Engineer: The target is a DUF433 domain-containing protein, or one domain of it: MPTTVAKYRYITKDTMIHGGEPVIIGTRFPVRSVVFYTVKEGMLPEELVKEFPQLTLAAIYEALSYYYDHRDEIDSLLAVGKFTVL

The starting binder is a 92-residue minibinder: SILEELAVSFRPLMKRAREILENKGANSGGEIYDYLFSWTNERLAKVRDSIGGDSESFKKLEDAADIVMIHPDYPGALDELEEAFEEFLKEQ

In silico complex, binder last:
């Protein structure tokens, strides 16, 4: 069953989706993917919304807030999640 | 059957996705997304409803499809999707 993360309106964890890592509620889009595109690749949130229309700016900014409060969790997911740049 | 329809549709999907990546740089993500989005919504969703969502190999298949759609330029994403698909079918 999906569980909303208590402090976050747009972030949820569901063991049936990407092993339970944090995702944007109502989607299968992981917080680590938001971090990858914005923080690591330098994409603006407005550009990310255009690329993935299931996202909203509110959800993207909340995912970034989640990241900066849970850096070790998300950085570990990025490292194991095979998001290597070529 | 639903599983048979899934299997028949998968090979042309993968062939087209690999062709898109080989032939395009800038727009390949959007084209791959369009093909996988339709397949996911029409084929995987029916299988999920049929099996009830408890299959670990099916969960991995859905995750692999998401990764291709979200990160189409990630090296090996299509290979992982194909592997997850074969593993799922083997367990059925």
């Amino acid at each position: 069953m999906p569980t909303t993360v208590a402090k976050y309106r747009y972030i949820t964890k569901d063991t049936m989706i990407h092993g339970g890592e944090p995702v944007i509620i109502g989607t299968r889009f992981p917080v680590r993917s938001v971090v990858f595109y914005t923080v690591k690749e330098g994409m603006l949130p407005e550009e990310l919304v255009k690329e993935f229309p299931q996202l909203t700016l509110a959800a993207i900014y909340e995912a970034l807030s989640y990241y900066y409060d849970h850096r070790d969790e998300i950085d570990s997911l990025l490292a194991v999640g095979k998001f290597t740049v070529l | 059957s639903i599983l048979e329809e899934l299997a028949v549709s998968f090979r042309p999907l993968m062939k087209r996705a690999r062709e898109i990546l080989e032939n395009k740089g800038a727009n390949s993500g959007g084209e791959i997304y369009d093909y996988l989005f339709s397949w996911t919504n029409e084929r995987l969703a029916k299988v999920r409803d049929s099996i009830g969502g408890d299959s670990e190999s099916f969960k991995k298949l859905e995750d692999a499809a998401d990764i291709v759609m979200i990160h189409p330029d990630y090296p090996g994403a299509l290979d992982e999707l194909e592997e997850a698909f074969e593993e799922f079918l083997k367990e059925q």

Where do they meet?

Analyst: Every structure and outcome here is a model's prediction, not a measurement. On binder helix 3, Asp63 and Asp66 form salt bridges with target Arg28, Ile67 rests against target His18 and Phe83, and Ile70 against target Phe29. In the next loop, binder His71 sits among target Ser33, Phe36, Tyr37 and Phe83. Each mutant is compared with its parent, the best design so far.

Engineer: I can only afford mutants that improve binding. Does I70A qualify?

Analyst: It doesn't; predicted binding falls sharply. Binder Ile70 covers target Phe29 while its backbone hydrogen-bonds to target Tyr37. With alanine the binder has no reliable placement, probably because a methyl group covers too little of the aromatic surface.

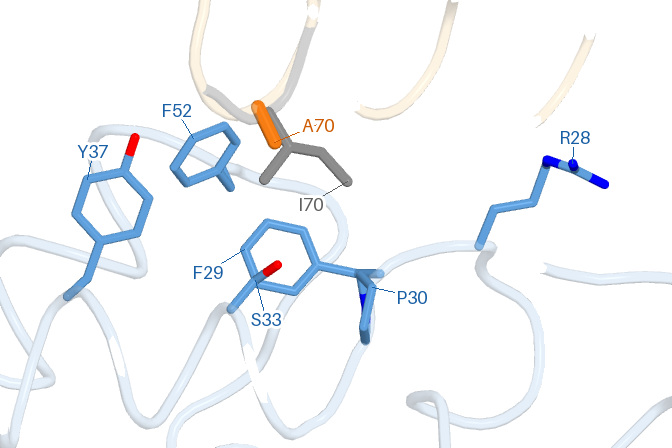
I70A on the parent's pose near target Phe29 and Tyr37, with the old side chain gray, the new one orange and target residues blue. Here and below, any dashes link polar atoms that lie close in one sampled model; the text follows the consensus of the predictions, so the two can differ.

Engineer: Are G53Q, I70F and P75A together predicted to strengthen or weaken binding?

Analyst: To weaken it. In the parent's loops, Gly53 grazes target Met16 and Pro75 makes no lasting contact. The mutant's placement is uncertain. Phenylalanine may fit poorly against target Phe29, but any of the edits could be responsible.

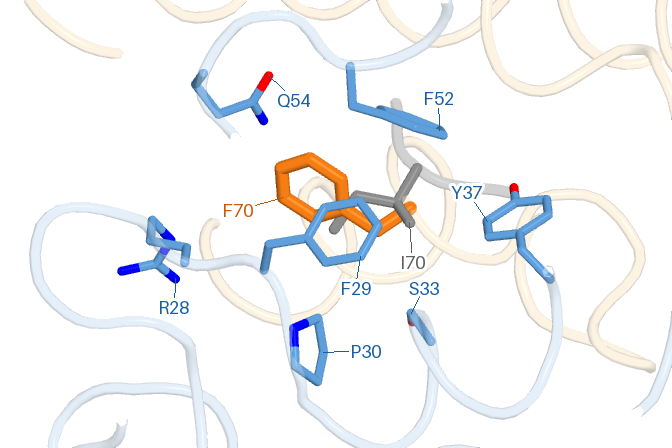
I70F near target Phe29, Pro30 and Tyr37.

Engineer: Gain, loss or no change from A26E with F37Y?

Analyst: A predicted gain, and this becomes the parent. Neither binder position, 26 in a loop or 37 on helix 2, holds a steady target contact before or after, so the contacts don't explain it.

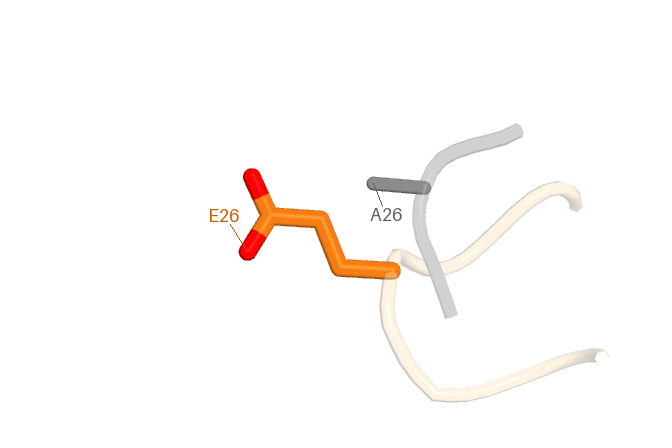
A26E, with no target residue close enough to draw.

Engineer: Does E62N with D73L tighten or loosen the modelled complex?

Analyst: It loosens it greatly. Binder Glu62 on helix 3 only brushes target Arg28, as loop residue Asp73 does target Val85. Two negative charges go, but such faint contacts hardly explain why no dependable pose remains.

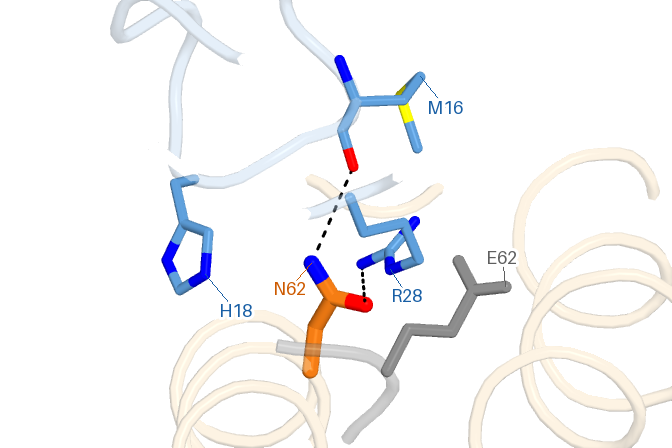
E62N near target Met16, His18 and Arg28.

Engineer: Should Y33V with E62D bind worse than the parent?

Analyst: Yes, far worse in the prediction, with no clear docking. Binder Tyr33 on helix 2 skims target Gln54, and Glu62 skims target Arg28. Losing the ring or shortening the acid could each matter.

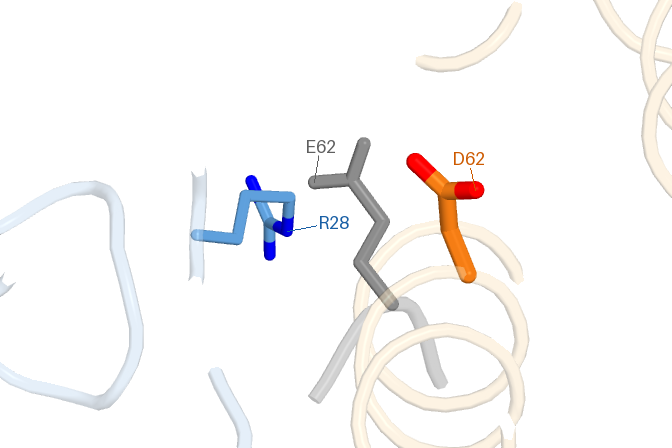
E62D near target Arg28.

Engineer: Does I67F qualify as an improvement?

Analyst: It doesn't; predicted binding goes down. Binder Ile67 lies against target Phe83, and phenylalanine keeps that contact while reaching target Lys82. The rigid ring may fit less well despite touching more.

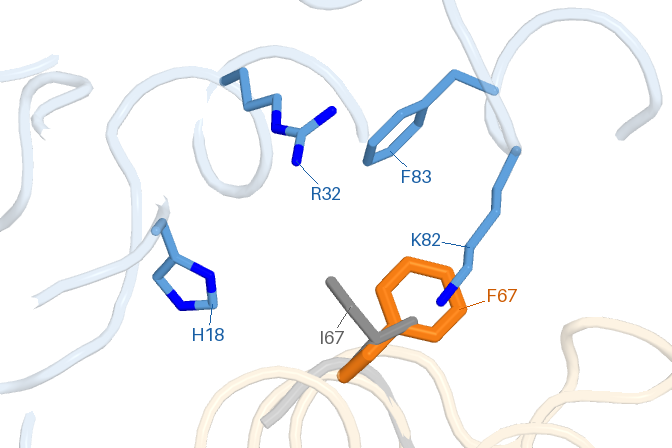
I67F near target His18, Lys82 and Phe83.

Engineer: Does D73S strengthen or weaken binding?

Analyst: It is predicted to weaken it. Serine loses the aspartate's light touch on target Val85. Binder Lys59 also leaves target Met16, and binder Ile67 leaves target Phe83, so Asp73 may support the interface indirectly.

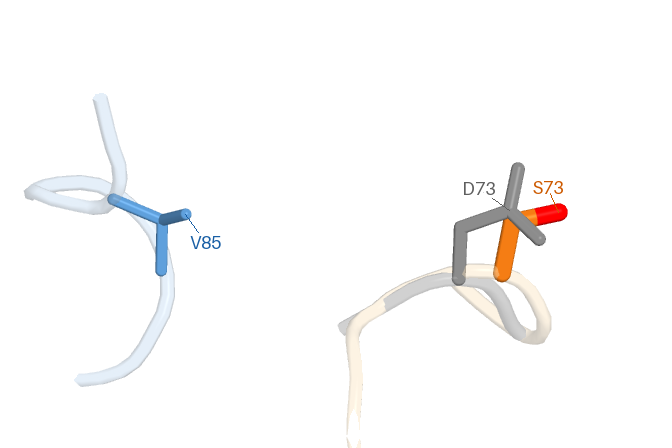
D73S near target Val85.

Engineer: Gain, loss or no change from I70A on the current parent?

Analyst: A large predicted loss again. Without the isoleucine against target Phe29, the binder has no trustworthy pose, even carrying A26E and F37Y.

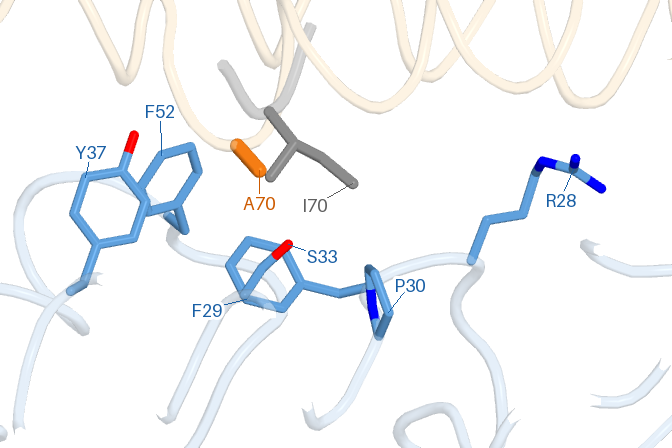
I70A near target Phe29, Pro30 and Tyr37.

Engineer: In the model, does G29R tighten or loosen the complex?

Analyst: It tightens it and is carried forward. Binder Gly29 on helix 2 has no lasting contact, whereas arginine lies along target Glu51 and Phe52 and forms a salt bridge with that glutamate. Its long, positively charged side chain plausibly suits this acidic and aromatic patch.

The pose shifts too. Binder Gly30 gains a backbone-to-backbone hydrogen bond with target Glu51, binder Tyr33 meets target Phe52, and binder Asp34 bonds to target Gln54. Meanwhile binder Lys59 and Asp63 release target Met16 and His18, respectively.

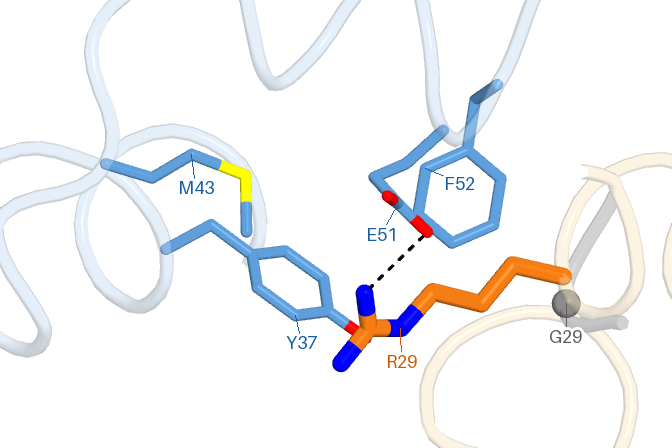
G29R near target Glu51 and Phe52, with the old binder laid onto the new pose.

Engineer: Should G25K, N27G and D63N together bind worse than the parent?

Analyst: No, they are expected to bind better, and all three are kept. Binder Asp63 has no steady contact by now, but asparagine bonds to the backbone of target Phe83 and nestles against it and target Val85. In the binder's loop, Lys25 newly brushes target Glu51. Binder Gly27 trades the asparagine's faint touch on target Lys50 for a backbone bond to Glu51, while binder Glu26 settles against that lysine. No single edit can take the credit.

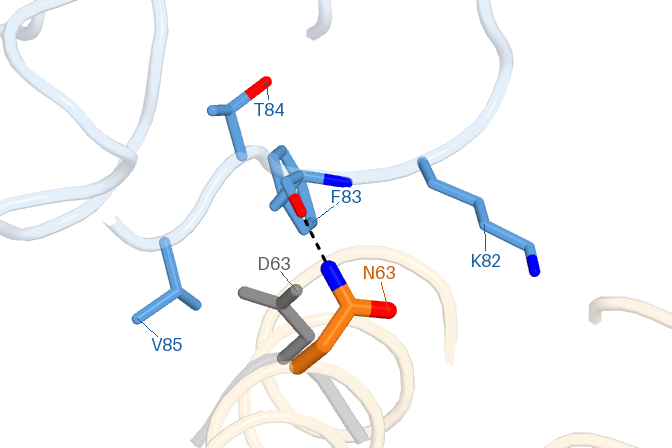
D63N near target Phe83 and Val85.

Engineer: Does S28I earn a place in the budget?

Analyst: It doesn't; predicted binding drops steeply. Binder Ser28 on helix 2 only grazes target Glu51, and isoleucine holds no contact. Yet binder Gly27 and Arg29 lose their backbone bonds to that glutamate, and binder Asn63 its bond to target Phe83. Serine may help shape the start of the helix.

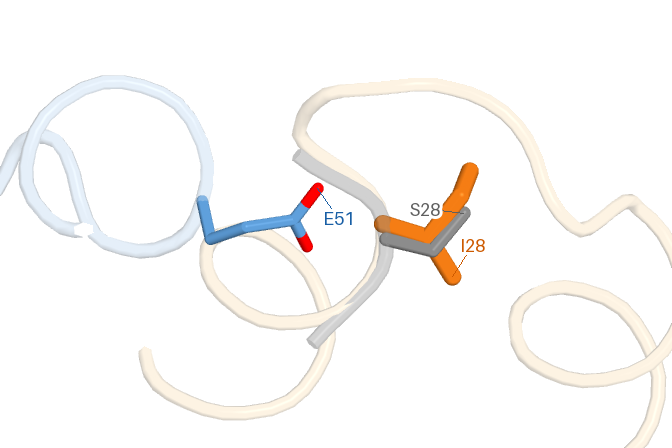
S28I near target Glu51.

Engineer: Is R29H with G30W predicted to strengthen or weaken binding?

Analyst: To weaken it greatly. Histidine loses all the arginine's contacts, salt bridge included. Tryptophan spreads over target Lys50 through Pro53, but the pose shifts and the glycine's backbone bonds to target Glu51 and Gln54 go. The added bulk seems a poor exchange for those polar contacts.

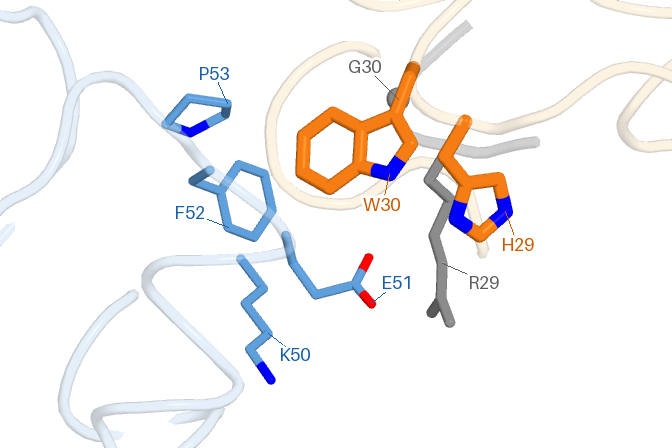
G30W and R29H near target Lys50 through Pro53, with the old binder laid onto the new pose.

Engineer: Gain, loss or no change from G27S, R29A and D34L?

Analyst: A large predicted loss. Binder Ala29 still touches target Phe52 but cannot form the salt bridge. Binder Ser27 loses the backbone bond to target Glu51, and binder Leu34 the hydrogen bond to target Gln54. Each edit removes a polar contact, so all may contribute.

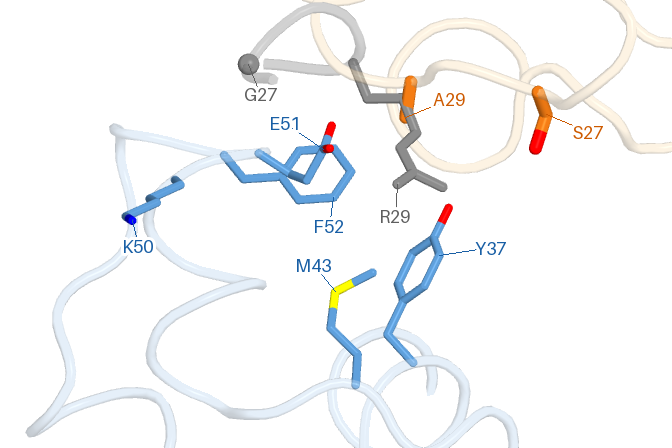
R29A and G27S near target Lys50, Glu51 and Phe52.

Engineer: Does I70V tighten or loosen the complex?

Analyst: Neither; modelled binding is about the same, and the parent stays. Valine drops the contact with target Phe83 but keeps target Phe29, Pro30 and the backbone bond to target Tyr37. A branched hydrophobic side chain appears sufficient where alanine is not.

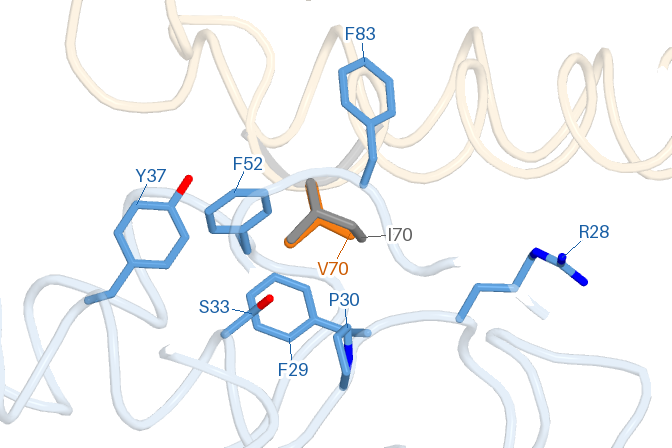
I70V near target Phe29, Pro30, Tyr37 and Phe83.

Engineer: Should S28N with N63K bind worse than the parent?

Analyst: Yes, it is predicted to be far worse. Binder Asn28 brushes target Glu51 as serine does, though binder Arg29 loses its backbone bond there. Binder Lys63 merely skims target Phe83, giving up the asparagine's hydrogen bond and packing. Either edit could account for the drop.

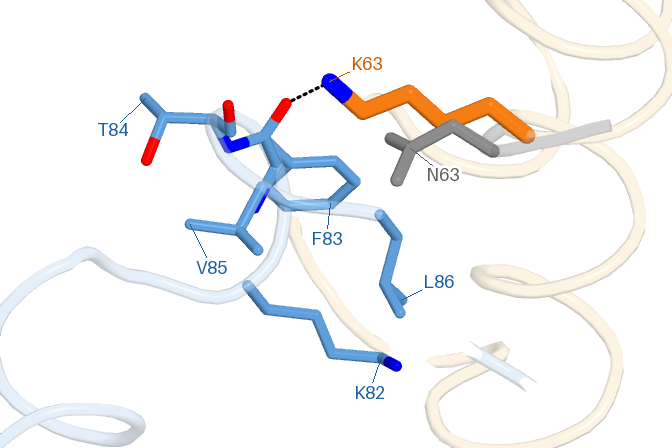
N63K near target Lys82, Phe83 and Val85.

Engineer: Do G27N, R29G and I70V together qualify as an improvement?

Analyst: They don't; predicted binding goes down. Binder Asn27 leans on target Pro53 instead of bonding to target Glu51. Binder Gly29 keeps its backbone bond but lacks the salt bridge and packing, and Val70 again misses target Phe83. Since I70V alone is about neutral, the other two are likelier causes.

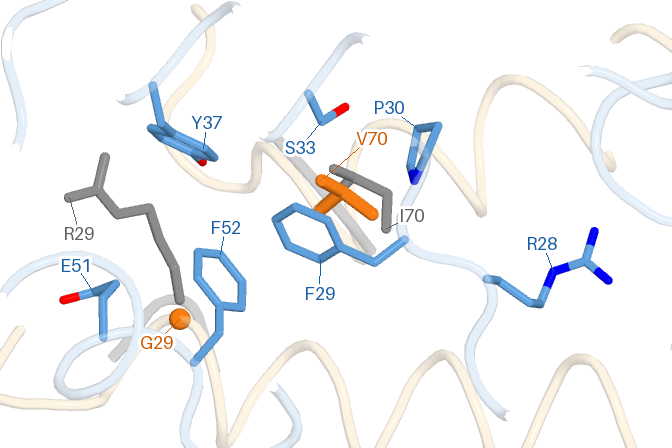
I70V and R29G near target Phe29, Tyr37, Glu51 and Phe52.

Engineer: Is G30Y predicted to strengthen or weaken binding?

Analyst: To weaken it greatly. Tyrosine reaches target Pro53 but forfeits the glycine's backbone bonds to target Glu51 and Gln54, and binder Gly27 and Arg29 lose theirs to Glu51. As with tryptophan, a large ring probably keeps the backbones apart.

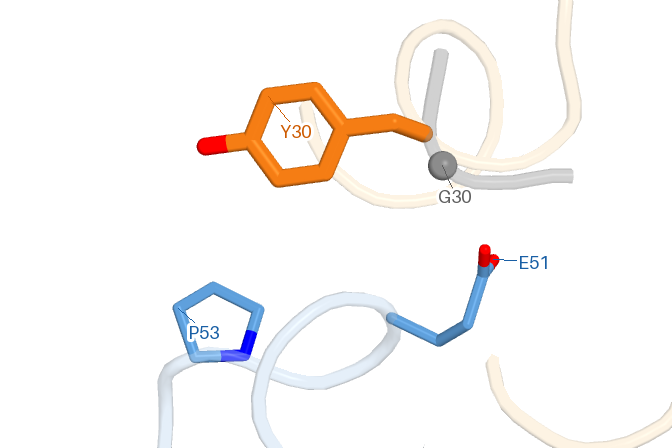
G30Y near target Glu51 and Pro53, with the old binder laid onto the new pose.

Engineer: Which design is best overall?

Analyst: The one carrying G25K, A26E, N27G, G29R, F37Y and D63N. It is predicted to bind far better than the start, with a confidently modelled interface: SILEELAVSFRPLMKRAREILENKKEGSRGEIYDYLYSWTNERLAKVRDSIGGDSESFKKLENAADIVMIHPDYPGALDELEEAFEEFLKEQ

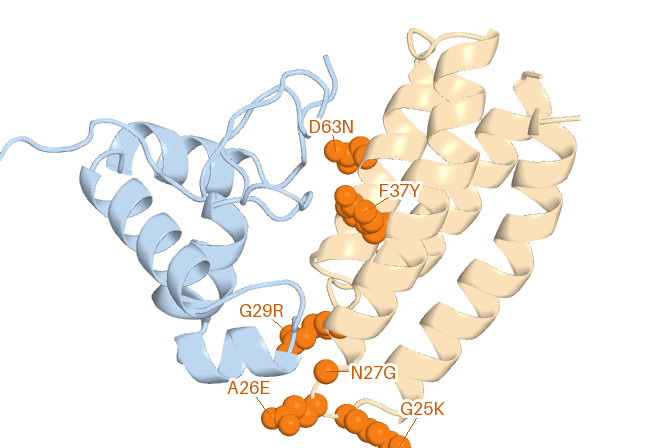
The final complex, with the target pale blue, the binder pale orange and side chains that differ from the start as orange spheres.

Engineer: What does this target want from a binder?

Analyst: The predictions favor a close backbone approach to target Glu51, with binder glycines at 27 and 30, serine at 28 and arginine at 29 for the salt bridge. Nearby, binder Tyr33 covers target Phe29 and Phe52, and binder Asp34 bonds to target Gln54.

On helix 3, they favor branched hydrophobic side chains: isoleucine at 67 against target Phe83, and isoleucine or valine at 70 against target Phe29 and Pro30. Polar binder residues complete the interface, with Asn63 bonding to the backbone of target Phe83, Asp66 to target His18 and Arg28, and His71 to target Ser33 and Tyr37.

In the binder, they disfavor large rings at 30, isoleucine at 28, phenylalanine at 67, alanine at 70 and serine at 73. Mutants replacing Arg29, Tyr33, Glu62 or Asn63 also fare worse, though always alongside other edits.